Researcher: The target is an aminoglycoside phosphotransferase domain-containing protein from Actinomycetes.

Target sequence: MALIDGGGTSRGTSCEAAALDFALDCLAEAASRDQRIAGARDRLEERLRELAAAVRPRAEYAVVHGELGLDHVLVDRDGNPVLIDVEDLMYFDVEWEHVFLRIRLGSDYPRLAVNDLDEDRLALYMLAQRLSLTAGPLRLLDGDFPNRAFMQDVAEHNLNEALALVSVGR

Starting minibinder: PTRRMSRDEVLDQLRRVIRELRAALNRGGEPIEKRLGIVDLDEDDELYEVELEDDDEDDFDAFFRPRFGRKRRKILRLRRR

Structure prediction before any mutation:
Amino acid sequence: MALIDGGGTSRGTSCEAAALDFALDCLAEAASRDQRIAGARDRLEERLRELAAAVRPRAEYAVVHGELGLDHVLVDRDGNPVLIDVEDLMYFDVEWEHVFLRIRLGSDYPRLAVNDLDEDRLALYMLAQRLSLTAGPLRLLDGDFPNRAFMQDVAEHNLNEALALVSVGR
Amino acid sequence: PTRRMSRDEVLDQLRRVIRELRAALNRGGEPIEKRLGIVDLDEDDELYEVELEDDDEDDFDAFFRPRFGRKRRKILRLRRR
């Protein structure tokens, strides 16, 4: 199972609580690796808790992948499309899927958009995903990751996006 | 060539997958993977990267997944339209 196992169902933890716990772990990890995050740590934590507190409880969930992108569609020898990386499906909020899609697909995302998503969950999950996409790349850069320039760009972009979500107008 | 897909076609495949995943909980009975038709990738299967016909993609790699070193791959076969 993926990092966000047991959303609102099997573990007694709501999706929003699980996402908050995950985001706080990502924040701590990113803060240990980048002084800009460390300097903003209290503001980021306060914002995460504020966003989580705004979420109204919900019993509904979906099956989500959580990390889909264009590169997950391959073709077989006959040209038929095949989706890969389906081992990590999880029960979670549909908003988690759509936040990642918005981040990853950018201007292509409207093709997948739906009109029934909870804005409070989207806001919490956006900050959580920005922190995850900061912490993960920075951790990989501690090792021998081969495409370092790309990973640095991902970390830098998401770091700046996370800071923007708590530093508006500065 | 059979490897070429338009960006719109790939996006349509992703949209279909997300719709199918979202609907999966409304069908009781068998495990989710069986209902979706998820199967193990056989060692005889050959899979190729898609060559996008309108190549202006700006996408994240799967490198951000927390599970490094996974050996087993599962797939979902799709249909072109």
């Amino acid at each position: 199972m993926a990092l966000i196992d047991g959303g609102g169902t099997s573990r007694g933890t709501s999706c929003e609580a699980a996402a908050l716990d995950f985001a706080l772990d990502c924040l701590a990890e990113a803060a240990s690796r980048d002084q800009r995050i460390a300097g903003a740590r209290d503001r980021l934590e306060e914002r995460l808790r504020e966003l989580a507190a705004a979420v109204r409880p919900r019993a509904e969930y979906a099956v989500v992948h959580g990390e889909l992108g264009l590169d997950h569609v391959l073709v077989d020898r006959d040209g038929n499309p095949v989706l890969i990386d389906v081992e990590d499906l999880m029960y979670f909020d549909v908003e988690w899927e759509h936040v990642f899609l918005r981040i990853r697909l950018g201007s292509d995302y409207p093709r997948l958009a739906v009109n029934d998503l909870d804005e409070d969950r989207l806001a919490l999950y956006m900050l959580a995903q920005r922190l995850s996409l900061t912490a993960g790349p920075l951790r990989l850069l501690d090792g021998d990751f081969p495409n370092r320039a790309f990973m640095q760009d991902v970390a830098e972009h998401n770091l700046n996006e996370a800071l923007a979500l708590v530093s508006v107008g500065r | 060539p059979t490897r070429r897909m338009s960006r719109d076609e790939v996006l349509d495949q992703l949209r279909r997958v997300i719709r199918e995943l979202r609907a999966a909980l409304n069908r009781g009975g068998e495990p989710i993977e069986k209902r979706l038709g998820i199967v193990d990738l056989d060692e005889d299967d050959e899979l190729y990267e898609v060559e996008l016909e309108d190549d202006d993609e700006d996408d994240f790699d799967a490198f951000f997944r927390p599970r490094f070193g996974r050996k087993r791959r599962k797939i979902l076969r799709l249909r072109r339209r």

Modeller: All structures and outcomes here are computed predictions, not experimental measurements.

Researcher: Binder loop residue L47 rests against target L74, D76 and V82. Would L47V hurt binding?

Modeller: Yes, it's predicted to hurt. Valine keeps only target L74, probably because it is too short to reach the others.

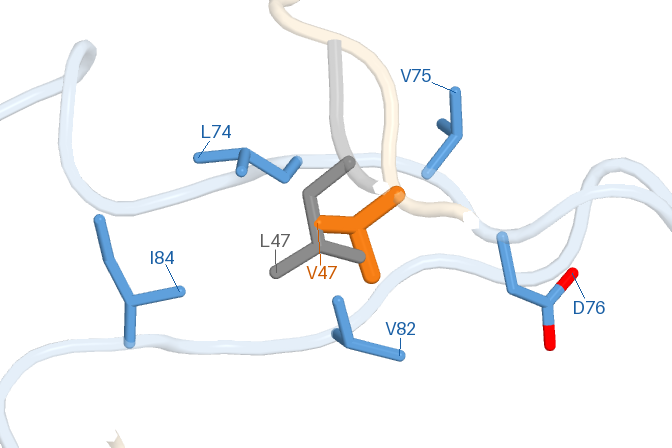
L47V near target L74, D76 and V82, with the old side chain gray, the new one orange and target residues blue. Each close-up shows one of several predicted models, with close polar atoms joined by dashes; the discussion ignores those that don't recur across predictions.

Researcher: In the binder's third helix, D59 grazes target L70 and F63 has no steady partner, while loop residue R73 brushes target L74, I84 and E87. Is binding diminished in D59N/F63Y/R73K?

Modeller: No, predicted binding is about the same, so the parent sequence stays. K73 makes a backbone hydrogen bond with target E87, while N59 and Y63 make only glancing contacts. Binder D61 loses its backbone hydrogen bond with target R104, so gains and losses may cancel.

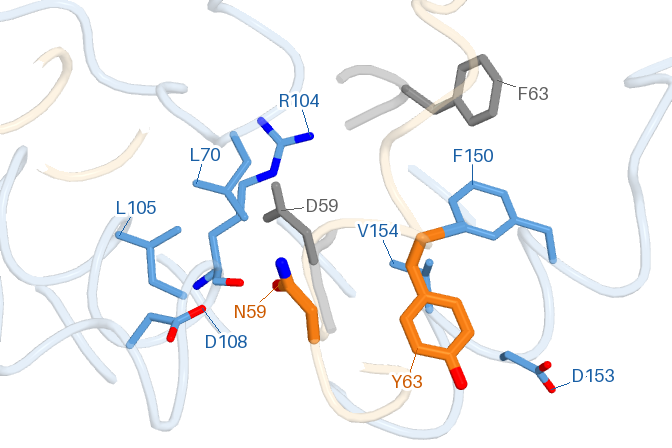
F63Y and D59N near target L70, R104 and V154, with the old binder laid onto the new pose.

Researcher: What is the expected effect of D59N alone, given that aspartate's light contact with target L70?

Modeller: Essentially none, and it isn't kept. Asparagine skims target R104, and binder D61 again loses its bond there. Position 59 seems peripheral in this pose.

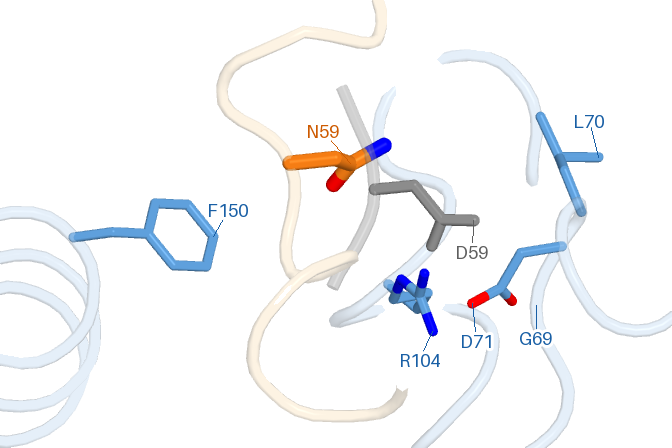
D59N near target L70, D71 and R104.

Researcher: I32, in the binder's second helix, touches target V63. Does I32L improve binding?

Modeller: No, predicted binding stays about the same, so isoleucine remains. Leucine holds target V63 and adds L3, suggesting that either hydrophobic shape fits.

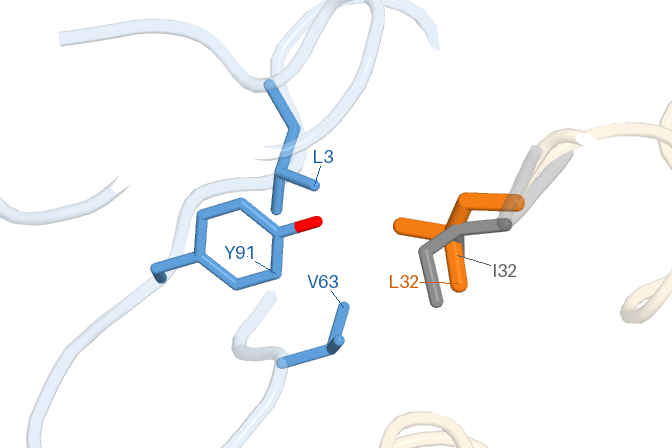
I32L beside target L3, V63 and Y91.

Researcher: Binder loop residue L78 lies against target P81, and their backbones share a hydrogen bond. Is L78K likely to be harmful?

Modeller: Yes, it's predicted to be harmful. Lysine finds no stable contact, and binder R80 loses its hydrogen bond to the backbone of target G79. A hydrophobic side chain probably helps hold this stretch in place.

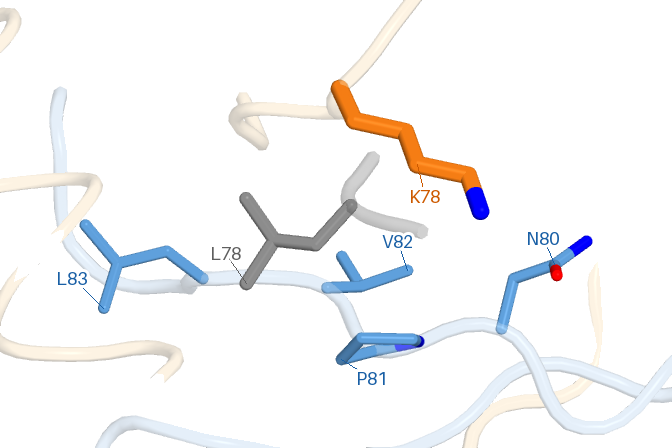
L78K near target P81, V82 and L83.

Researcher: Binder loop residue L25 contacts target Y61, A62, V63 and Y91. In the third helix, F60 meets target R104 and V154, while F63 lacks a partner. Would L25D/F60L/F63Y hurt binding?

Modeller: No, it's predicted to help, and this becomes the parent sequence. Y63 settles against target F150, although D25 only grazes target Y91 and L60 has no steady contact. Elsewhere, binder L21 pairs its backbone with target V63, and binder R35 hydrogen-bonds to target Y91. These new contacts may outweigh the lost packing, but no single substitution can take the credit.

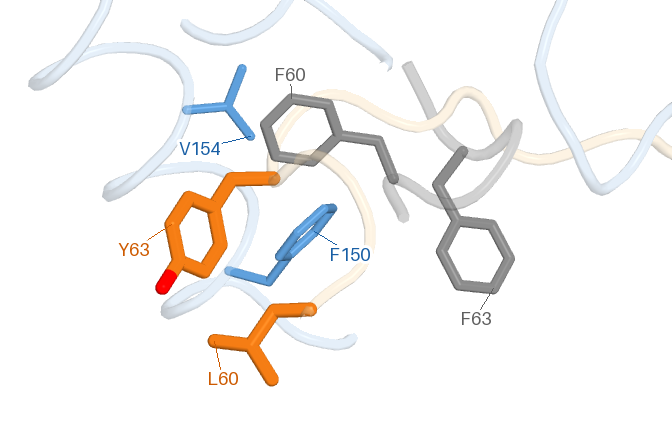
F63Y and F60L near target F150 and V154, with the old binder laid onto the new pose.

Researcher: I18, in the binder's first helix, nestles among target L68, L101 and L112. Binder loop residue I75 touches target V82, and R79 skims target P81. Is binding diminished in I18V/I75A/R79P?

Modeller: Yes, predicted binding is diminished. V18 retains only target L101, while A75 and P79 make faint contacts. Shrinking the hydrophobic side chains plausibly loosens the fit, though proline may contribute.

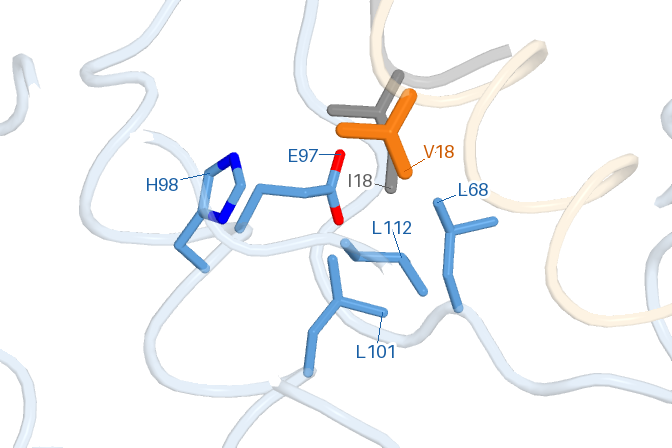
I18V among target L68, L101 and L112.

Researcher: R22, in the binder's first helix, contacts target A62 and V94 and forms a salt bridge with D116. In the binder's tail, K71 brushes target E87, and L76 both touches target L83 and pairs backbones with it. What is the expected effect of R22K/K71R/L76P?

Modeller: It's expected to diminish binding greatly. R71 gains a salt bridge with target E87, but K22 loses the one with target D116, and P76 disengages. Proline has no amide hydrogen to donate, so it probably disrupts the backbone pairing, though its effect isn't isolated.

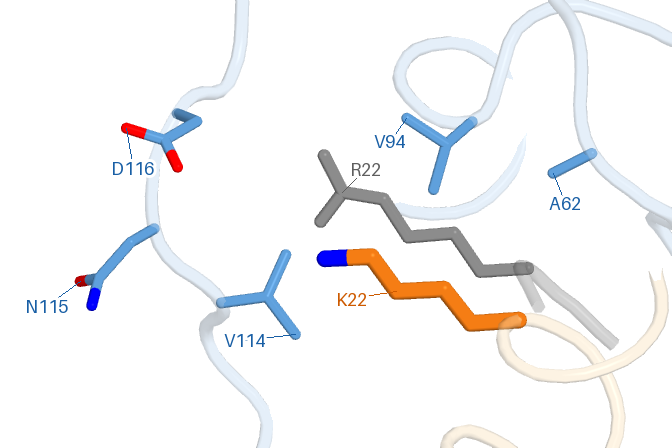
R22K near target A62, V94 and D116.

Researcher: Binder R35, in the second helix, hydrogen-bonds to target Y91. Binder A62, in the third, grazes target F150, and L76 pairs with target L83. Does R35M/A62M/L76F improve binding?

Modeller: No, it's predicted to bind worse. F76 preserves leucine's contacts, M62 skims target R104, and M35 touches target Y91 without the hydrogen bond. Losing that bond is one possible cause.

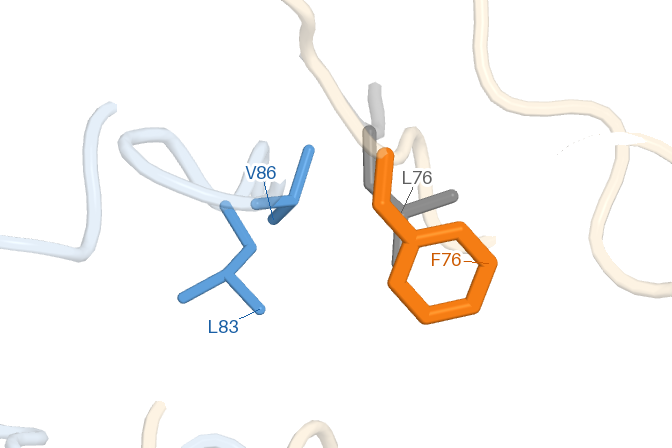
L76F beside target L83 and V86.

Researcher: Binder L78 now lies across target P81, V82 and L83. Is L78F likely to be harmful?

Modeller: Yes, harm is predicted. Phenylalanine keeps the backbone bond but loses target V82. Taken with the lysine result, this suggests the site prefers leucine's shape as well as its hydrophobicity.

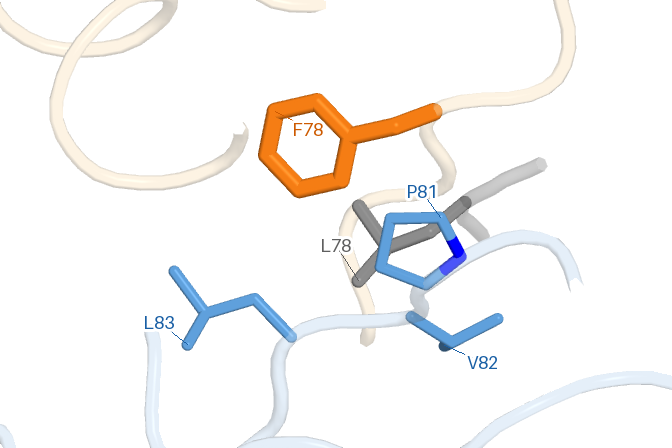
L78F beside target P81, V82 and L83.

Researcher: Binder I18 meets target L68, L101 and L112, loop residue E49 brushes target L74, and Y63 rests on target F150. Would I18V/E49K/Y63F hurt binding?

Modeller: Yes, it's predicted to hurt. K49 sits more firmly against target L74, and F63 adds target L133 and V154, but V18 again loses target L68 and L112. That repetition makes I18V a suspect, without isolating it.

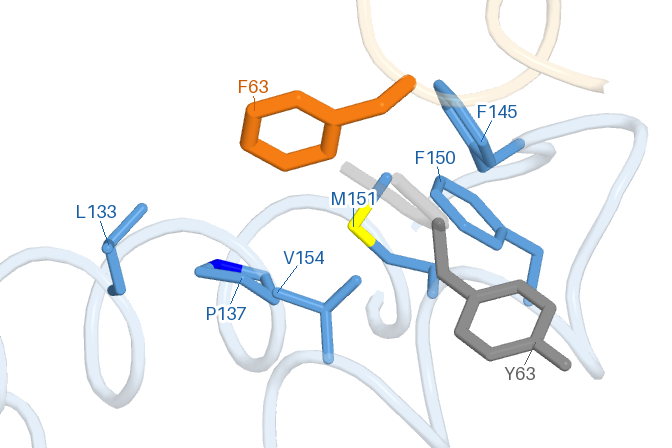
Y63F near target L133, F150 and V154, with the old binder laid onto the new pose.

Researcher: Binder loop residue Y48 pairs backbones with target V75 and covers V75, D76 and R77. Is binding diminished in Y48D?

Modeller: Yes, it's diminished in the prediction. The backbone bond survives, but the packing disappears. The ring's broad surface probably matters, and aspartate may also be repelled by target D76.

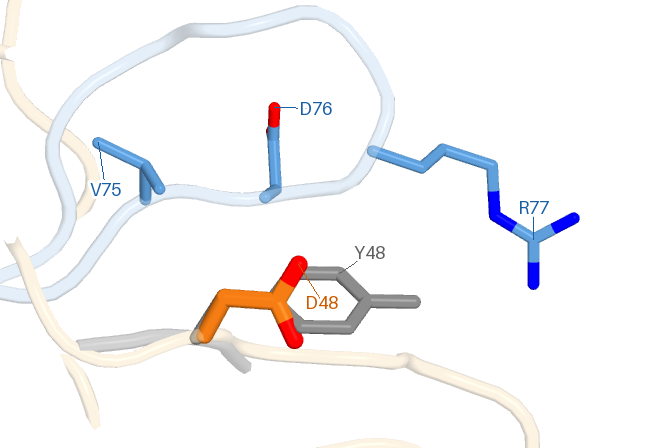
Y48D beside target V75, D76 and R77.

Researcher: In the binder's loops, L47 contacts target L74, D76 and V82, K71 grazes target E87, and R77 forms a salt bridge with target D76. What should I expect from L47V/K71A/R77E?

Modeller: Expect much weaker binding. V47 again keeps only target L74, A71 has no lasting contact, and E77 loses the salt bridge. Reversing the charge near target D76 plausibly compounds the cost of L47V.

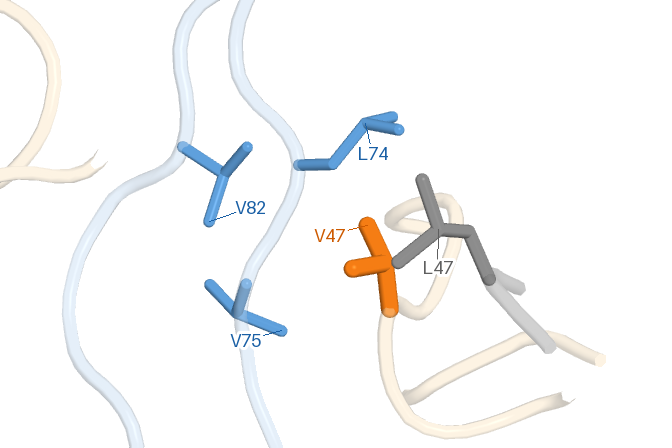
L47V near target L74, V75 and V82, with the old binder laid onto the new pose.

Researcher: On the binder's first helix, V17 touches target L83 and R22 bridges to target D116, while R79 in the tail skims target P81. Does V17E/R22Y/R79K improve binding?

Modeller: No, it's predicted to bind far worse. Y22 trades the salt bridge for a hydrogen bond to target H98, E17 puts a charge against hydrophobic target L83, and K79 has no steady partner. Either of the first two could be costly.

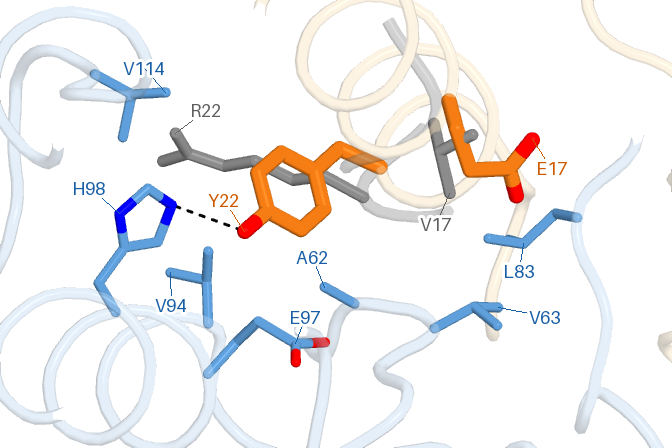
R22Y and V17E near target L83, V94 and H98.

Researcher: The binder's N-terminal P1 touches target D78, R22 meets target A62, V94 and D116, and loop residue V50 touches target L74. Is P1H/R22Y/V50W likely to be harmful?

Modeller: Yes, weaker binding is predicted. H1 loses contact, and W50 shifts to target V75 while hydrogen-bonding to the backbone of target V73. Y22 keeps the packing but lacks the salt bridge, which may explain part of the decline.

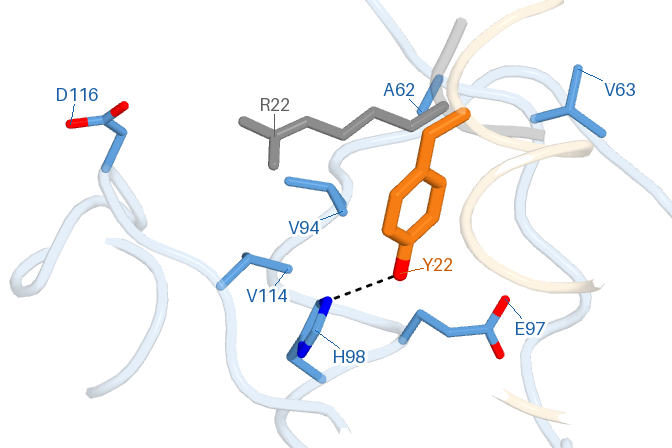
R22Y near target A62, V94 and D116.

Researcher: Would R22E alone hurt, replacing that same partner of target A62, V94 and D116?

Modeller: Yes, it's predicted to hurt. Glutamate retains target V94 and hydrogen-bonds to H98, but loses A62 and D116. Every replacement here, even lysine, drops the salt bridge, suggesting that arginine's reach matters along with its charge.

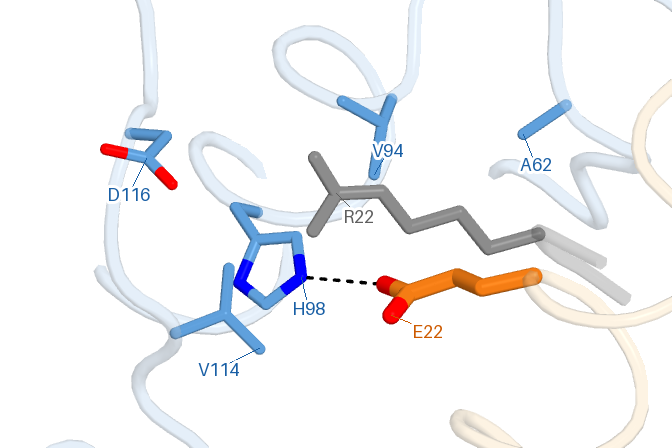
R22E near target V94, H98 and D116.

Researcher: P66, in the binder's third helix, has no steady contact with the target. Is binding diminished in P66I?

Modeller: No, predicted binding is enhanced, and this becomes the parent sequence. Isoleucine lies against target F145 and F150. Binder R67 also reaches target L140, and binder R70 forms a salt bridge with target D71. Covering the aromatic patch probably helps, and removing proline may steady the helix.

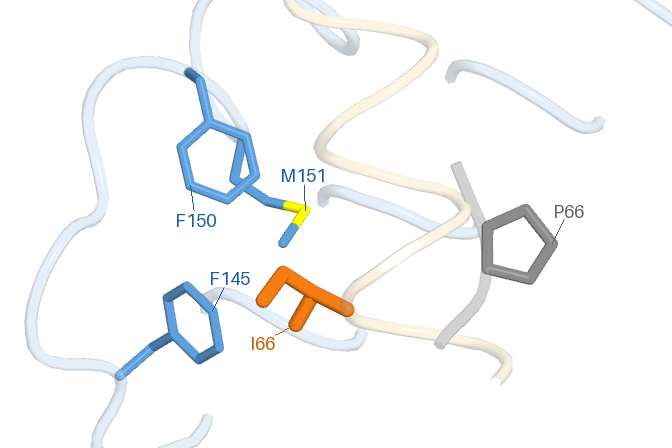
P66I near target F145, F150 and M151, with the old binder laid onto the new pose.

Researcher: Binder R15, in the first helix, touches target L112. Binder D59 now sits against target F150 and the like-charged D153, and K74 in the tail makes a backbone hydrogen bond with target E87. What is the expected effect of R15E/D59N/K74Y?

Modeller: It's expected to diminish binding sharply. E15 and Y74 keep those partners, and Y74 adds target M1, but N59 disengages and binder R35 loses its bond to target Y91. These contacts don't clearly explain so large a drop, and D59N alone is neutral in the starting sequence.

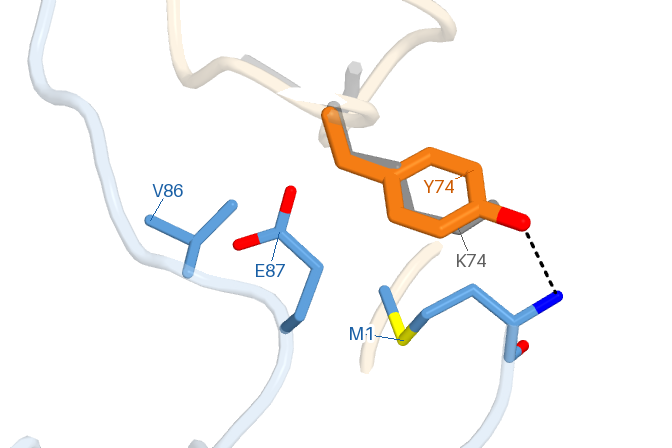
K74Y near target M1, V86 and E87.

Researcher: Which design is best overall?

Modeller: The predictions favor the one carrying L25D/F60L/F63Y/P66I.

Final sequence: PTRRMSRDEVLDQLRRVIRELRAADNRGGEPIEKRLGIVDLDEDDELYEVELEDDDEDDLDAYFRIRFGRKRRKILRLRRR

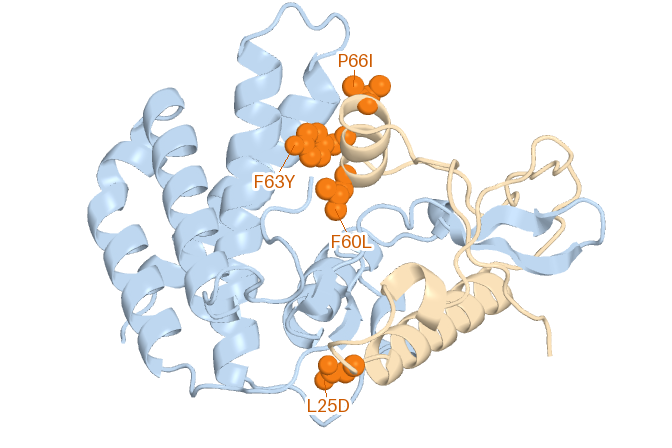
The whole final complex, with the target pale blue, the binder pale orange and the side chains that differ from the start as orange spheres.

Researcher: What does this target want from a binder?

Modeller: The predictions favor well-fitted hydrophobic side chains supported by polar anchors. On the binder's first helix, that means isoleucine at 18 against target L68, L101 and L112, and arginine at 22 reaching target D116.

Along the target's strands, they favor leucine at binder positions 47 and 78, tyrosine at 48, and intact backbone pairing at 48, 76 and 78. Binder R35 and R77 appear useful for engaging target Y91 and D76, respectively.

On the third helix, they favor isoleucine at 66 against target F145 and F150. D25, L60 and Y63 are supported only as a group. In the final model, D25 hydrogen-bonds to the backbone of target Y61, L60 meets target I103, R104 and L133, and Y63 meets target G136, P137, L140 and M151.

The predictions argue against shortening binder L47, putting aspartate at 48, reversing the charge at 22, or placing lysine or phenylalanine at 78. Valine at 18, proline at 76 and glutamate at 15, 17 or 77 also look risky, though that evidence comes only from combined substitutions.